Side-chain recognition in a minibinder for a DUF1840 protein

The target is a DUF1840 domain-containing protein from Alcaligenaceae.

Target sequence: MLVVFHSKAAAEVLMFKEHALPILKAAGKPYTDSMPDRGVITRDQLAQAIAGIENAISANPDSAIPFDNDQNDSKEHPVSQAVSFRRRAWPLLAMLKLSRDEDADVLWEPAPTTW

Starting binder: DDDDEEEDEFIEMFYQMVEQQAEIALDELQEAADNLSDEEVEYFRHLIKMIMKFLNRNRDKLSKANYFNLLDILQLIIKYLKKKAQ

The two are predicted to dock like this:
């Protein structure tokens, strides 16, 4: 399932929920195994969210995810997951920083499935 | 202070890269179709189309990082479909 992040301060960010979950956990959300389809990072939470995501990128981005040696089953190596986390987090991190500067909330909702 | 001209040039390049990856994803969906249910085929088709509609509505506003994010999404879809086609 894809979600879209919105802020008046930045372009939209599209992301799989399973990729958004670890980023939102780093941002300080109390999620464990799942996240809601809709939510908000309020302007008062932005500084904490930014700091949490930056710490996750720099401190230990590739730890805690079990390595699977069966590469033919399309599972990613832990190094690829670490690079993917930083790379996937960067657009949302940029949105959070712009939103902090503009004193704006950041919201997310399900991406539309029909056009 | 900015670099609007350089940014516009890379936007067109990355837009074409995302478009190419979406075409590859549709080709891989065709190759995997016999190994997927009809609902799974329609799910992935709609998913790829949604990514392209997002791109088209936002293309002039997206940064390099946003474009890399779209490429990553499409690459995961392609990897999954390639595995299903085996």

All structures and outcomes here are computed predictions, and none has been confirmed by experiment.

1. The substitution I73M alters a residue in the binder's third helix that rests against the target's strand residues L2, L14 and F16. With I73M, the binder is predicted to bind the target more avidly, and this mutant becomes the running best. Methionine keeps L14 and F16 and exchanges L2 for M15. Its flexible, unbranched chain probably fits this hydrophobic surface better, although binder I51 loses its packing on L2 and binder N66 its hydrogen bond to the target's E12 backbone.

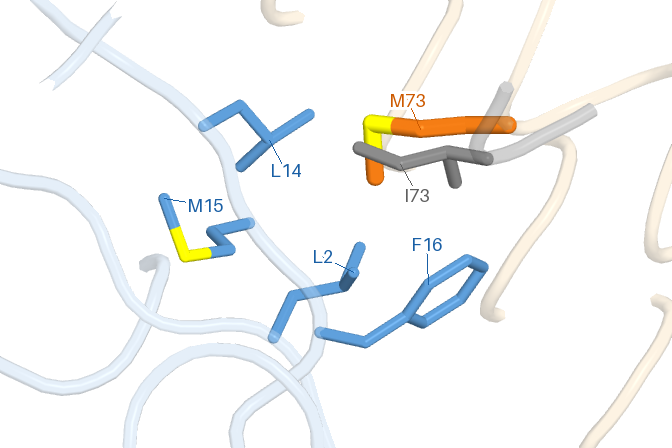
I73M beside target L2, L14, M15 and F16, with the old side chain gray, the new one orange and target residues blue. In every panel, a dashed line is a polar contact in that particular model; a bond that most other predictions lack is treated as absent in the text.

2. H46T replaces a histidine in the second helix that only grazes target T113. Relative to the running best, predicted binding persists essentially unchanged, and H46 stays. Threonine makes no lasting contact, which suggests that the histidine's light touch contributes little.

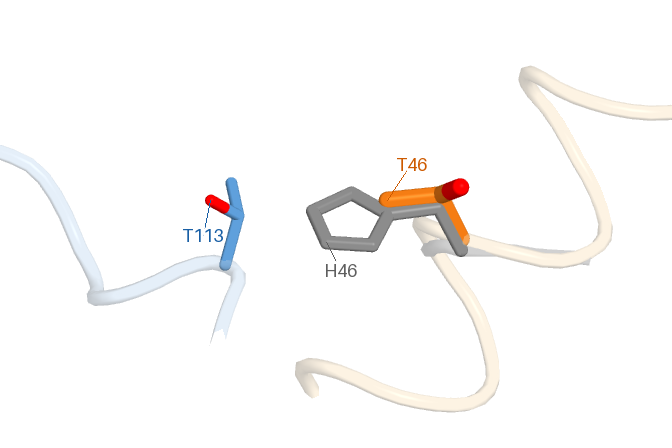
H46T with target T113.

3. This mutant combines Y43E, L47K and L76E. In the second helix, Y43 hydrogen-bonds to the backbone of target M1, and L47 lies against target L2 and F16; in the third, L76 brushes target F16, H19 and R88. The combination is likely a major setback. No reliable binding arrangement emerges. Placing charges beside a largely nonpolar patch may be the cause, but the three effects cannot be separated.

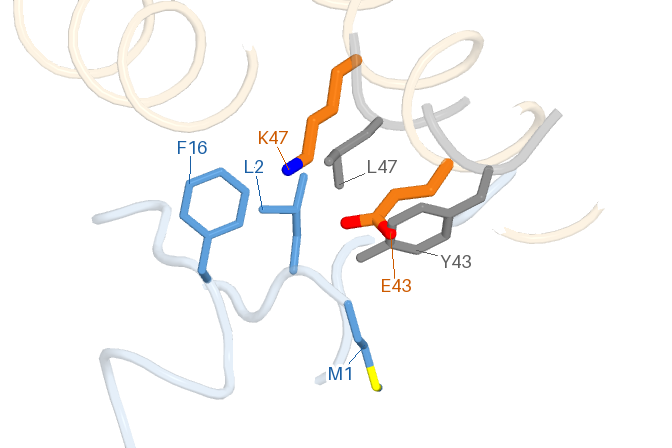
L47K and Y43E, overlaid on the earlier design's pose, with target M1, L2 and F16.

4. L70W enlarges a third-helix leucine in light contact with target L14. With L70W, the binder is expected to bind far less avidly. The tryptophan merely skims target E12. Binder N58 gains a hydrogen bond to the E12 backbone and binder K61 reaches target A11, but binder K53, F54 and R57 all let go of target W115. The bulky ring seems to disturb packing well beyond its own site.

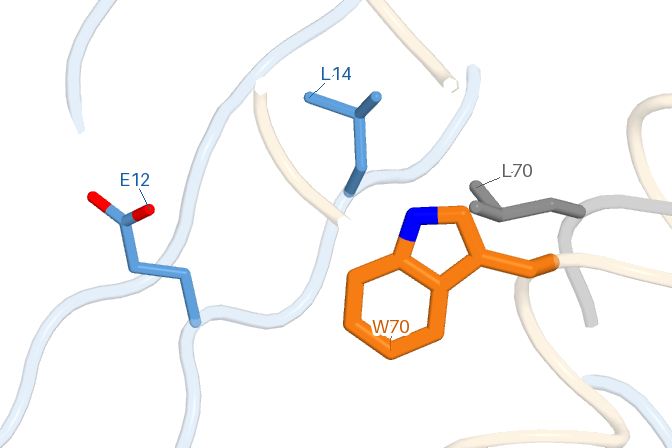
L70W with target E12 and L14.

5. L62A, N66L and I77T come together. L62, in a binder loop, grazes target E12; in the third helix, N66 brushes target A11 and E12, and I77 sits against target F16. Predicted binding deteriorates sharply relative to the running best. The model finds no dependable placement for the binder. Less hydrophobic cover for F16 is one plausible cost, though no substitution can be singled out.

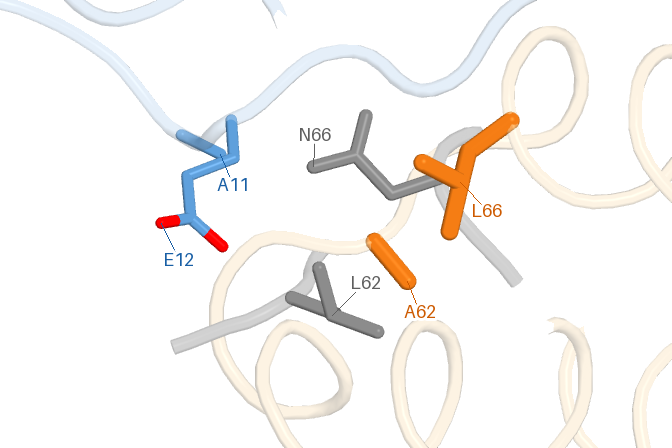
N66L and L62A with target A11 and E12.

6. The next mutant carries K53H, N58R and K79L. In the second helix, K53 lies against target W115 and N58 hydrogen-bonds to target E12, while K79 in the third has no stable partner. The set is likely a setback. R58 forms a salt bridge with E12, but binder R57 loses its own. H53 only grazes target T114, binder F54 and R57 also leave W115, and L79 remains free. The new ion pair appears merely to replace an old one while the hold on W115 slips.

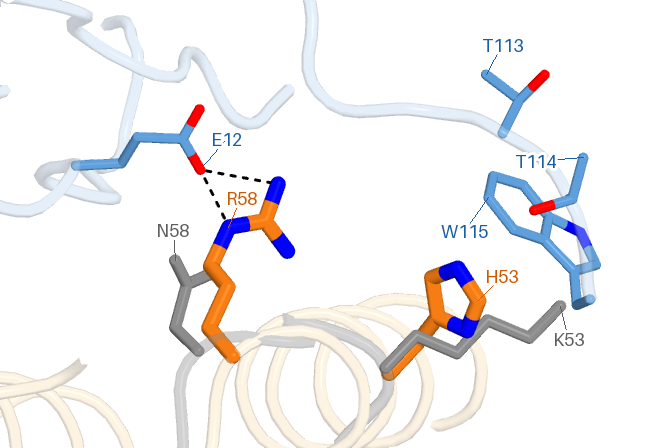
K53H and N58R with target E12, T113, T114 and W115.

7. L47Y puts an aromatic ring in place of the leucine that contacts target L2 and F16. With L47Y, the binder is predicted to bind less avidly. It docks differently, with tyrosine lying against target L14 and hydrogen-bonding to its backbone. The original site probably suits a compact aliphatic group better than a larger ring with a polar tip.

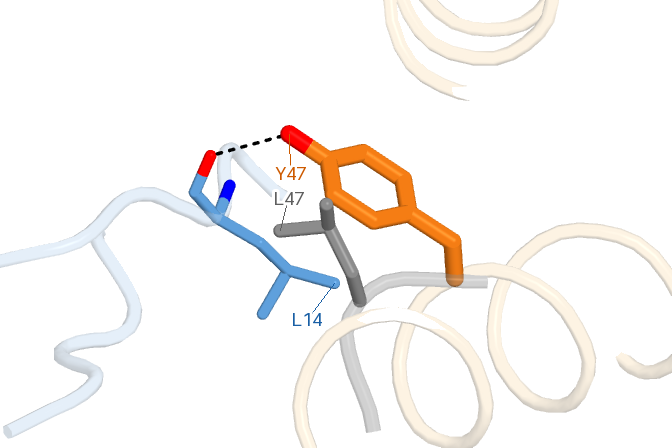
L47Y with target L14, the old binder superimposed on the mutant's pose.

8. E5A, M50I and K53R are made together. E5, in the first helix, has no regular target contact; in the second, M50 touches target L2 and A111, and K53 rests on target W115. Predicted binding improves, and all three substitutions enter the running best. A5 remains unengaged, and I50 keeps only L2. R53 retains W115 and adds a hydrogen bond to the target's T113 backbone, while binder D72 gains a salt bridge to target R88. Arginine may secure the target's C-terminal tail through both packing and hydrogen bonding, but its share of the gain is not isolated.

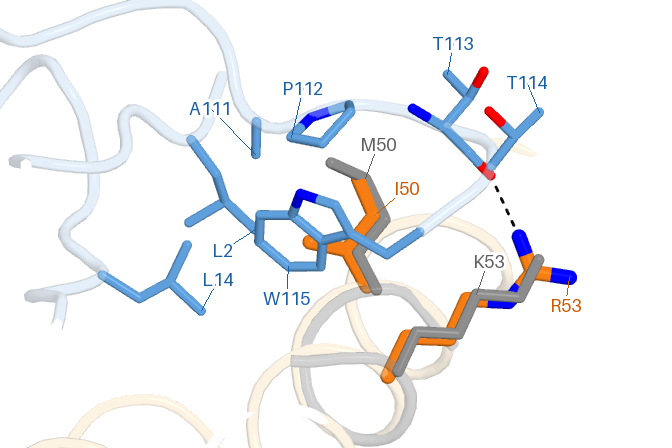
M50I and K53R with target L2, L14 and the stretch from A111 to W115.

9. This mutant joins L47K, M52A and L76E. L47 contacts target L2 and F16, M52 in the second helix has no steady partner, and L76 lightly touches the target's F16, H19, E76 and R88. The trio is likely a severe setback. The binder shifts to another pose, in which K47 meets target L14 and its backbone, much as tyrosine did, and neither other new residue engages. This fits a preference for leucine at 47, though the accompanying changes may share the blame.

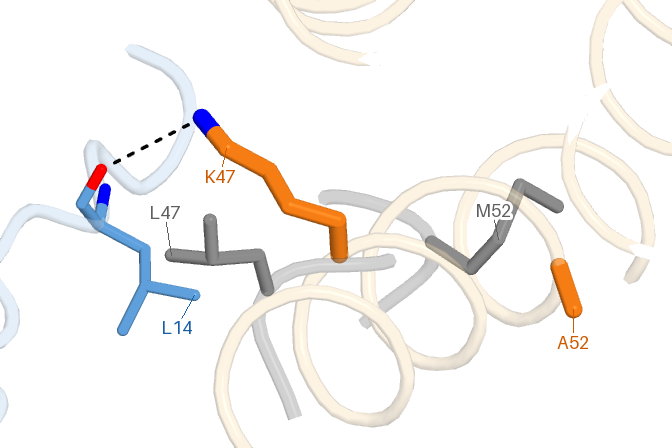
L47K and M52A with target L14, the old binder superimposed on the mutant's pose.

10. L76E now appears alone, replacing the leucine that skims the target's F16, H19, E76 and R88. With L76E, the binder is expected to bind less avidly. The docking changes, and the glutamate finds no lasting partner, even though R88 was near the leucine. Lost nonpolar cover or repulsion from the target's own E76 could be responsible. This substitution may explain part of the larger losses in mutants 3 and 9.

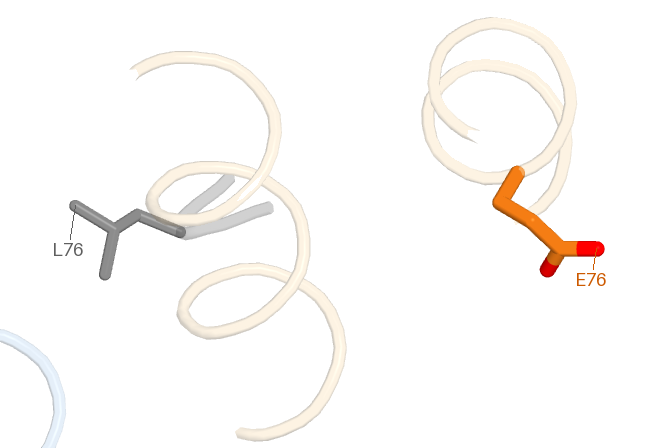
L76E, with the old binder superimposed on the mutant's pose and no target residue near enough to draw.

11. Y43F, D72V and L76M are combined. Y43 hydrogen-bonds to the target's M1 backbone, D72 in the third helix pairs with target R87 and R88, and L76 makes the light contacts just described. Relative to the running best, predicted binding deteriorates greatly. F43, lacking the hydroxyl, only brushes M1, and V72 disengages. M76 settles against target H19 and binder I50 reaches target T113, but this packing apparently cannot repay the lost hydrogen bond and salt bridges.

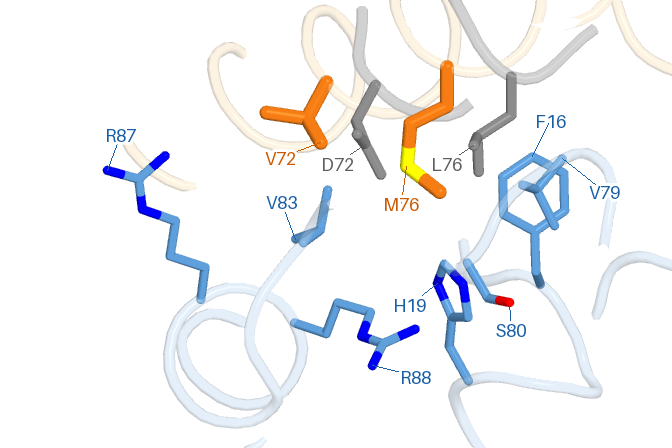
L76M and D72V with target residues including F16, H19, R87 and R88.

12. I51M, R57S and A65M form the next mutant. In the second helix, I51 grazes target L2 and L14, while R57 forms a salt bridge with target E12 and lies against W115. In the third, A65 brushes target W90 and P91. Together the substitutions are likely a large setback. M51 packs against target L2 and F16, and M65 against W90 and P91, but S57 touches nothing consistently. The arginine's loss may outweigh the added packing, or the methionines may bring costs of their own.

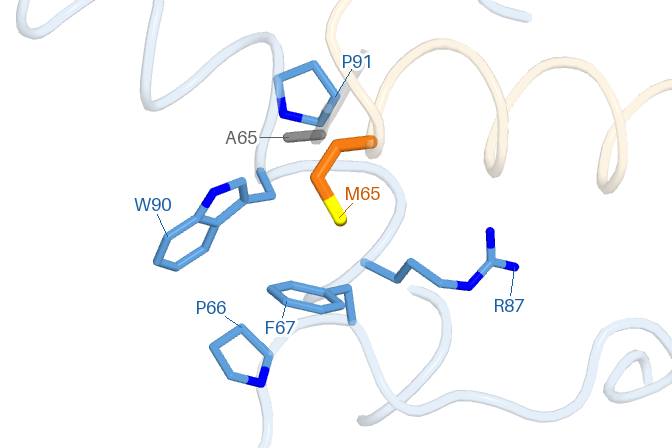
A65M with target P66, F67, R87, W90 and P91.

13. This mutant carries D1S, N69S and K79D. Neither the N-terminal D1 nor K79 holds a target contact, whereas N69 in the third helix hydrogen-bonds to the backbone of target L14. With these substitutions, the binder is predicted to bind more avidly, and all three pass into the running best. S69 only skims target L14 and P91, S1 and D79 stay unengaged, and binder D72 loses its bridge to target R88. The contacts do not explain the gain.

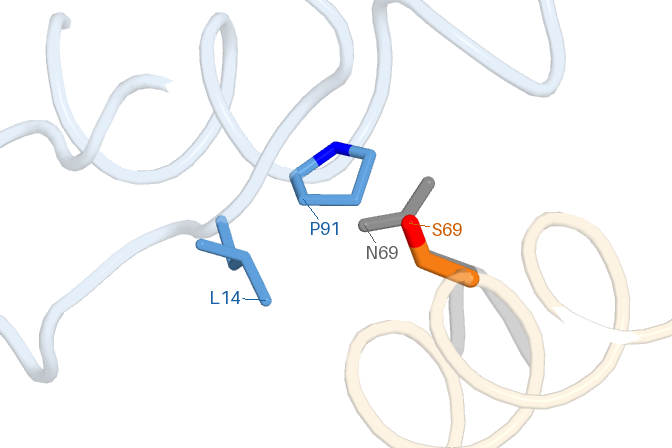
N69S with target L14 and P91.

14. N66R lengthens a residue that lightly touches target E12, V13 and P91, and gives it a charge. Predicted binding deteriorates steeply against the running best. Arginine hydrogen-bonds to the E12 backbone and lies against V13 and P91, while binder L70 loses its packing on target L14. The longer side chain may make its own contacts at the expense of the neighbouring hydrophobic fit.

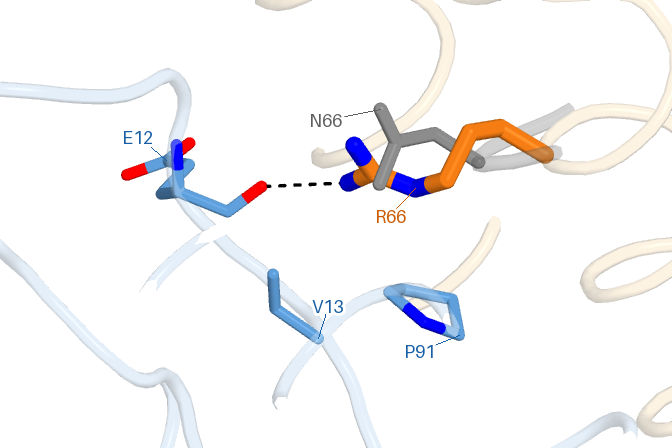
N66R with target E12, V13 and P91.

15. R53K, F54W and L62K come together. R53 holds the target's T113 backbone and W115, F54 in the second helix spans target E12, V13, L14 and W115, and L62 grazes E12. The mutant is likely a major setback. K53 packs on W115 and bonds to its backbone, and K62 is unengaged. W54 hydrogen-bonds to E12 and keeps L14, but gives up V13 and W115. Binder N58 and L70 lose packing too, while binder A65, N66 and D72 gain contacts. Crowding by the larger ring is plausible, though not tested alone.

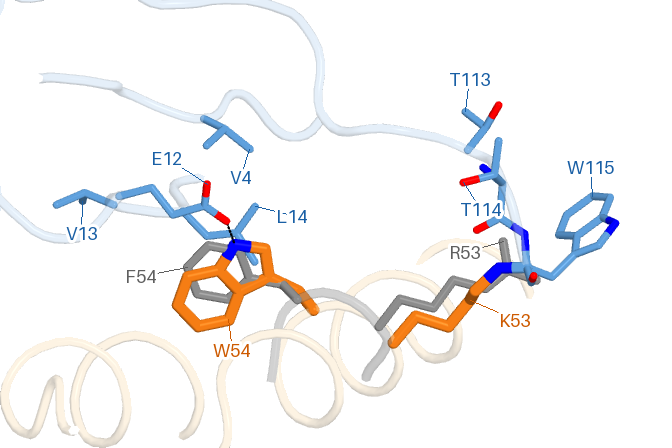
F54W and R53K with target V4, E12, V13, L14, T113, T114 and W115.

16. R57S, by itself, removes the arginine that pairs with target E12 and rests on W115. With R57S, the binder is expected to bind less avidly. Serine reaches neither residue. Binder H46 picks up target T114 and W115, but binder R53 loses its bond to T113 and binder F54 its contact with W115. R57 thus appears to help position the target's tail for its neighbours. The loss is smaller than in mutant 12, hinting that the methionines there were no help.

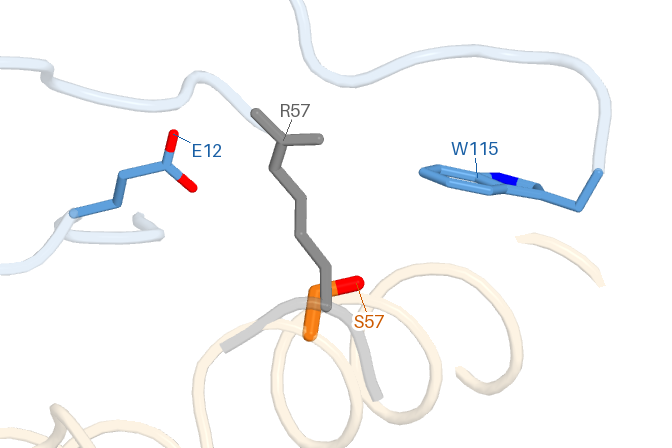
R57S with target E12 and W115.

17. D34G, S63G and L76E are combined. D34 in the first helix and S63 in a loop have no steady target contacts, while L76 brushes target F16, H19 and R88. Relative to the running best, predicted binding deteriorates markedly. The binder adopts a different pose, and none of the new residues engages the target. L76E was already unfavorable alone, and the glycines may add to the cost by loosening the binder's backbone.

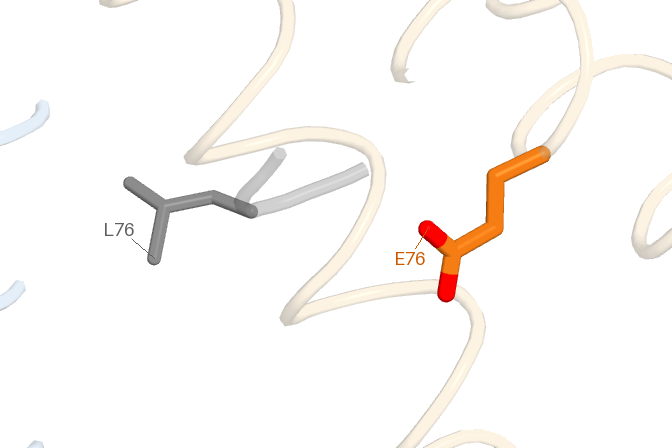
L76E in this mutant, with the old binder superimposed on its pose and no target residue near enough to draw.

The best design overall is mutant 13, which carries D1S, E5A, M50I, K53R, N69S, I73M and K79D. It is predicted to bind far better than the starting design, with a confidently modelled interface.

Final binder: SDDDAEEDEFIEMFYQMVEQQAEIALDELQEAADNLSDEEVEYFRHLIKIIMRFLNRNRDKLSKANYFSLLDMLQLIIDYLKKKAQ

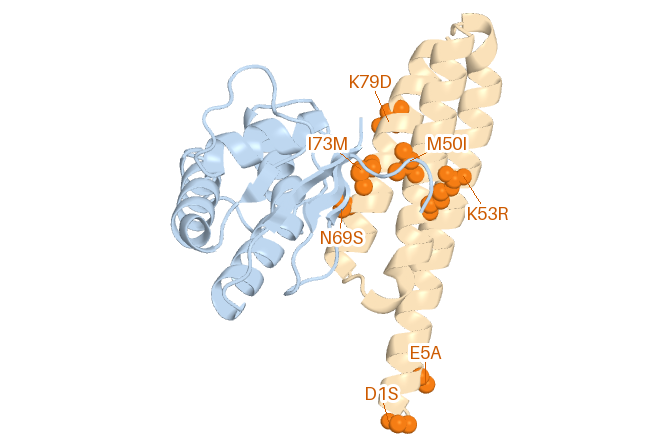
The whole final complex, with the target pale blue, the binder pale orange and side chains that differ from the start as orange spheres.

The predictions favor a binder whose second and third helices cover the target's L2, L14 and F16 with nonpolar side chains of moderate size: L47, I50, L70, M73 and I77. Methionine at 73 is the one gain traced to a single substitution. Binder F54 links the target's strand residues V13 and L14 to its tail residue W115.

Around this core, the models favor arginine at 57, which both pairs with target E12 and packs on W115. Binder N58 also hydrogen-bonds to E12, R53 holds the T113 backbone and W115, and D72 pairs with target R87. Support for these three comes from their contacts and from combined substitutions, so it is less direct. Position 46 tolerates threonine as well as histidine.

The predictions disfavor large aromatic rings at 47 and 70, arginine at 66, glutamate at 76 and serine at 57. Less certainly, they also disfavor lysine at 47 and tryptophan at 54. A new hydrogen bond or salt bridge is a poor guide by itself, since mutants that gain one often fare worse when they also loosen the modelled packing on target L14 or W115.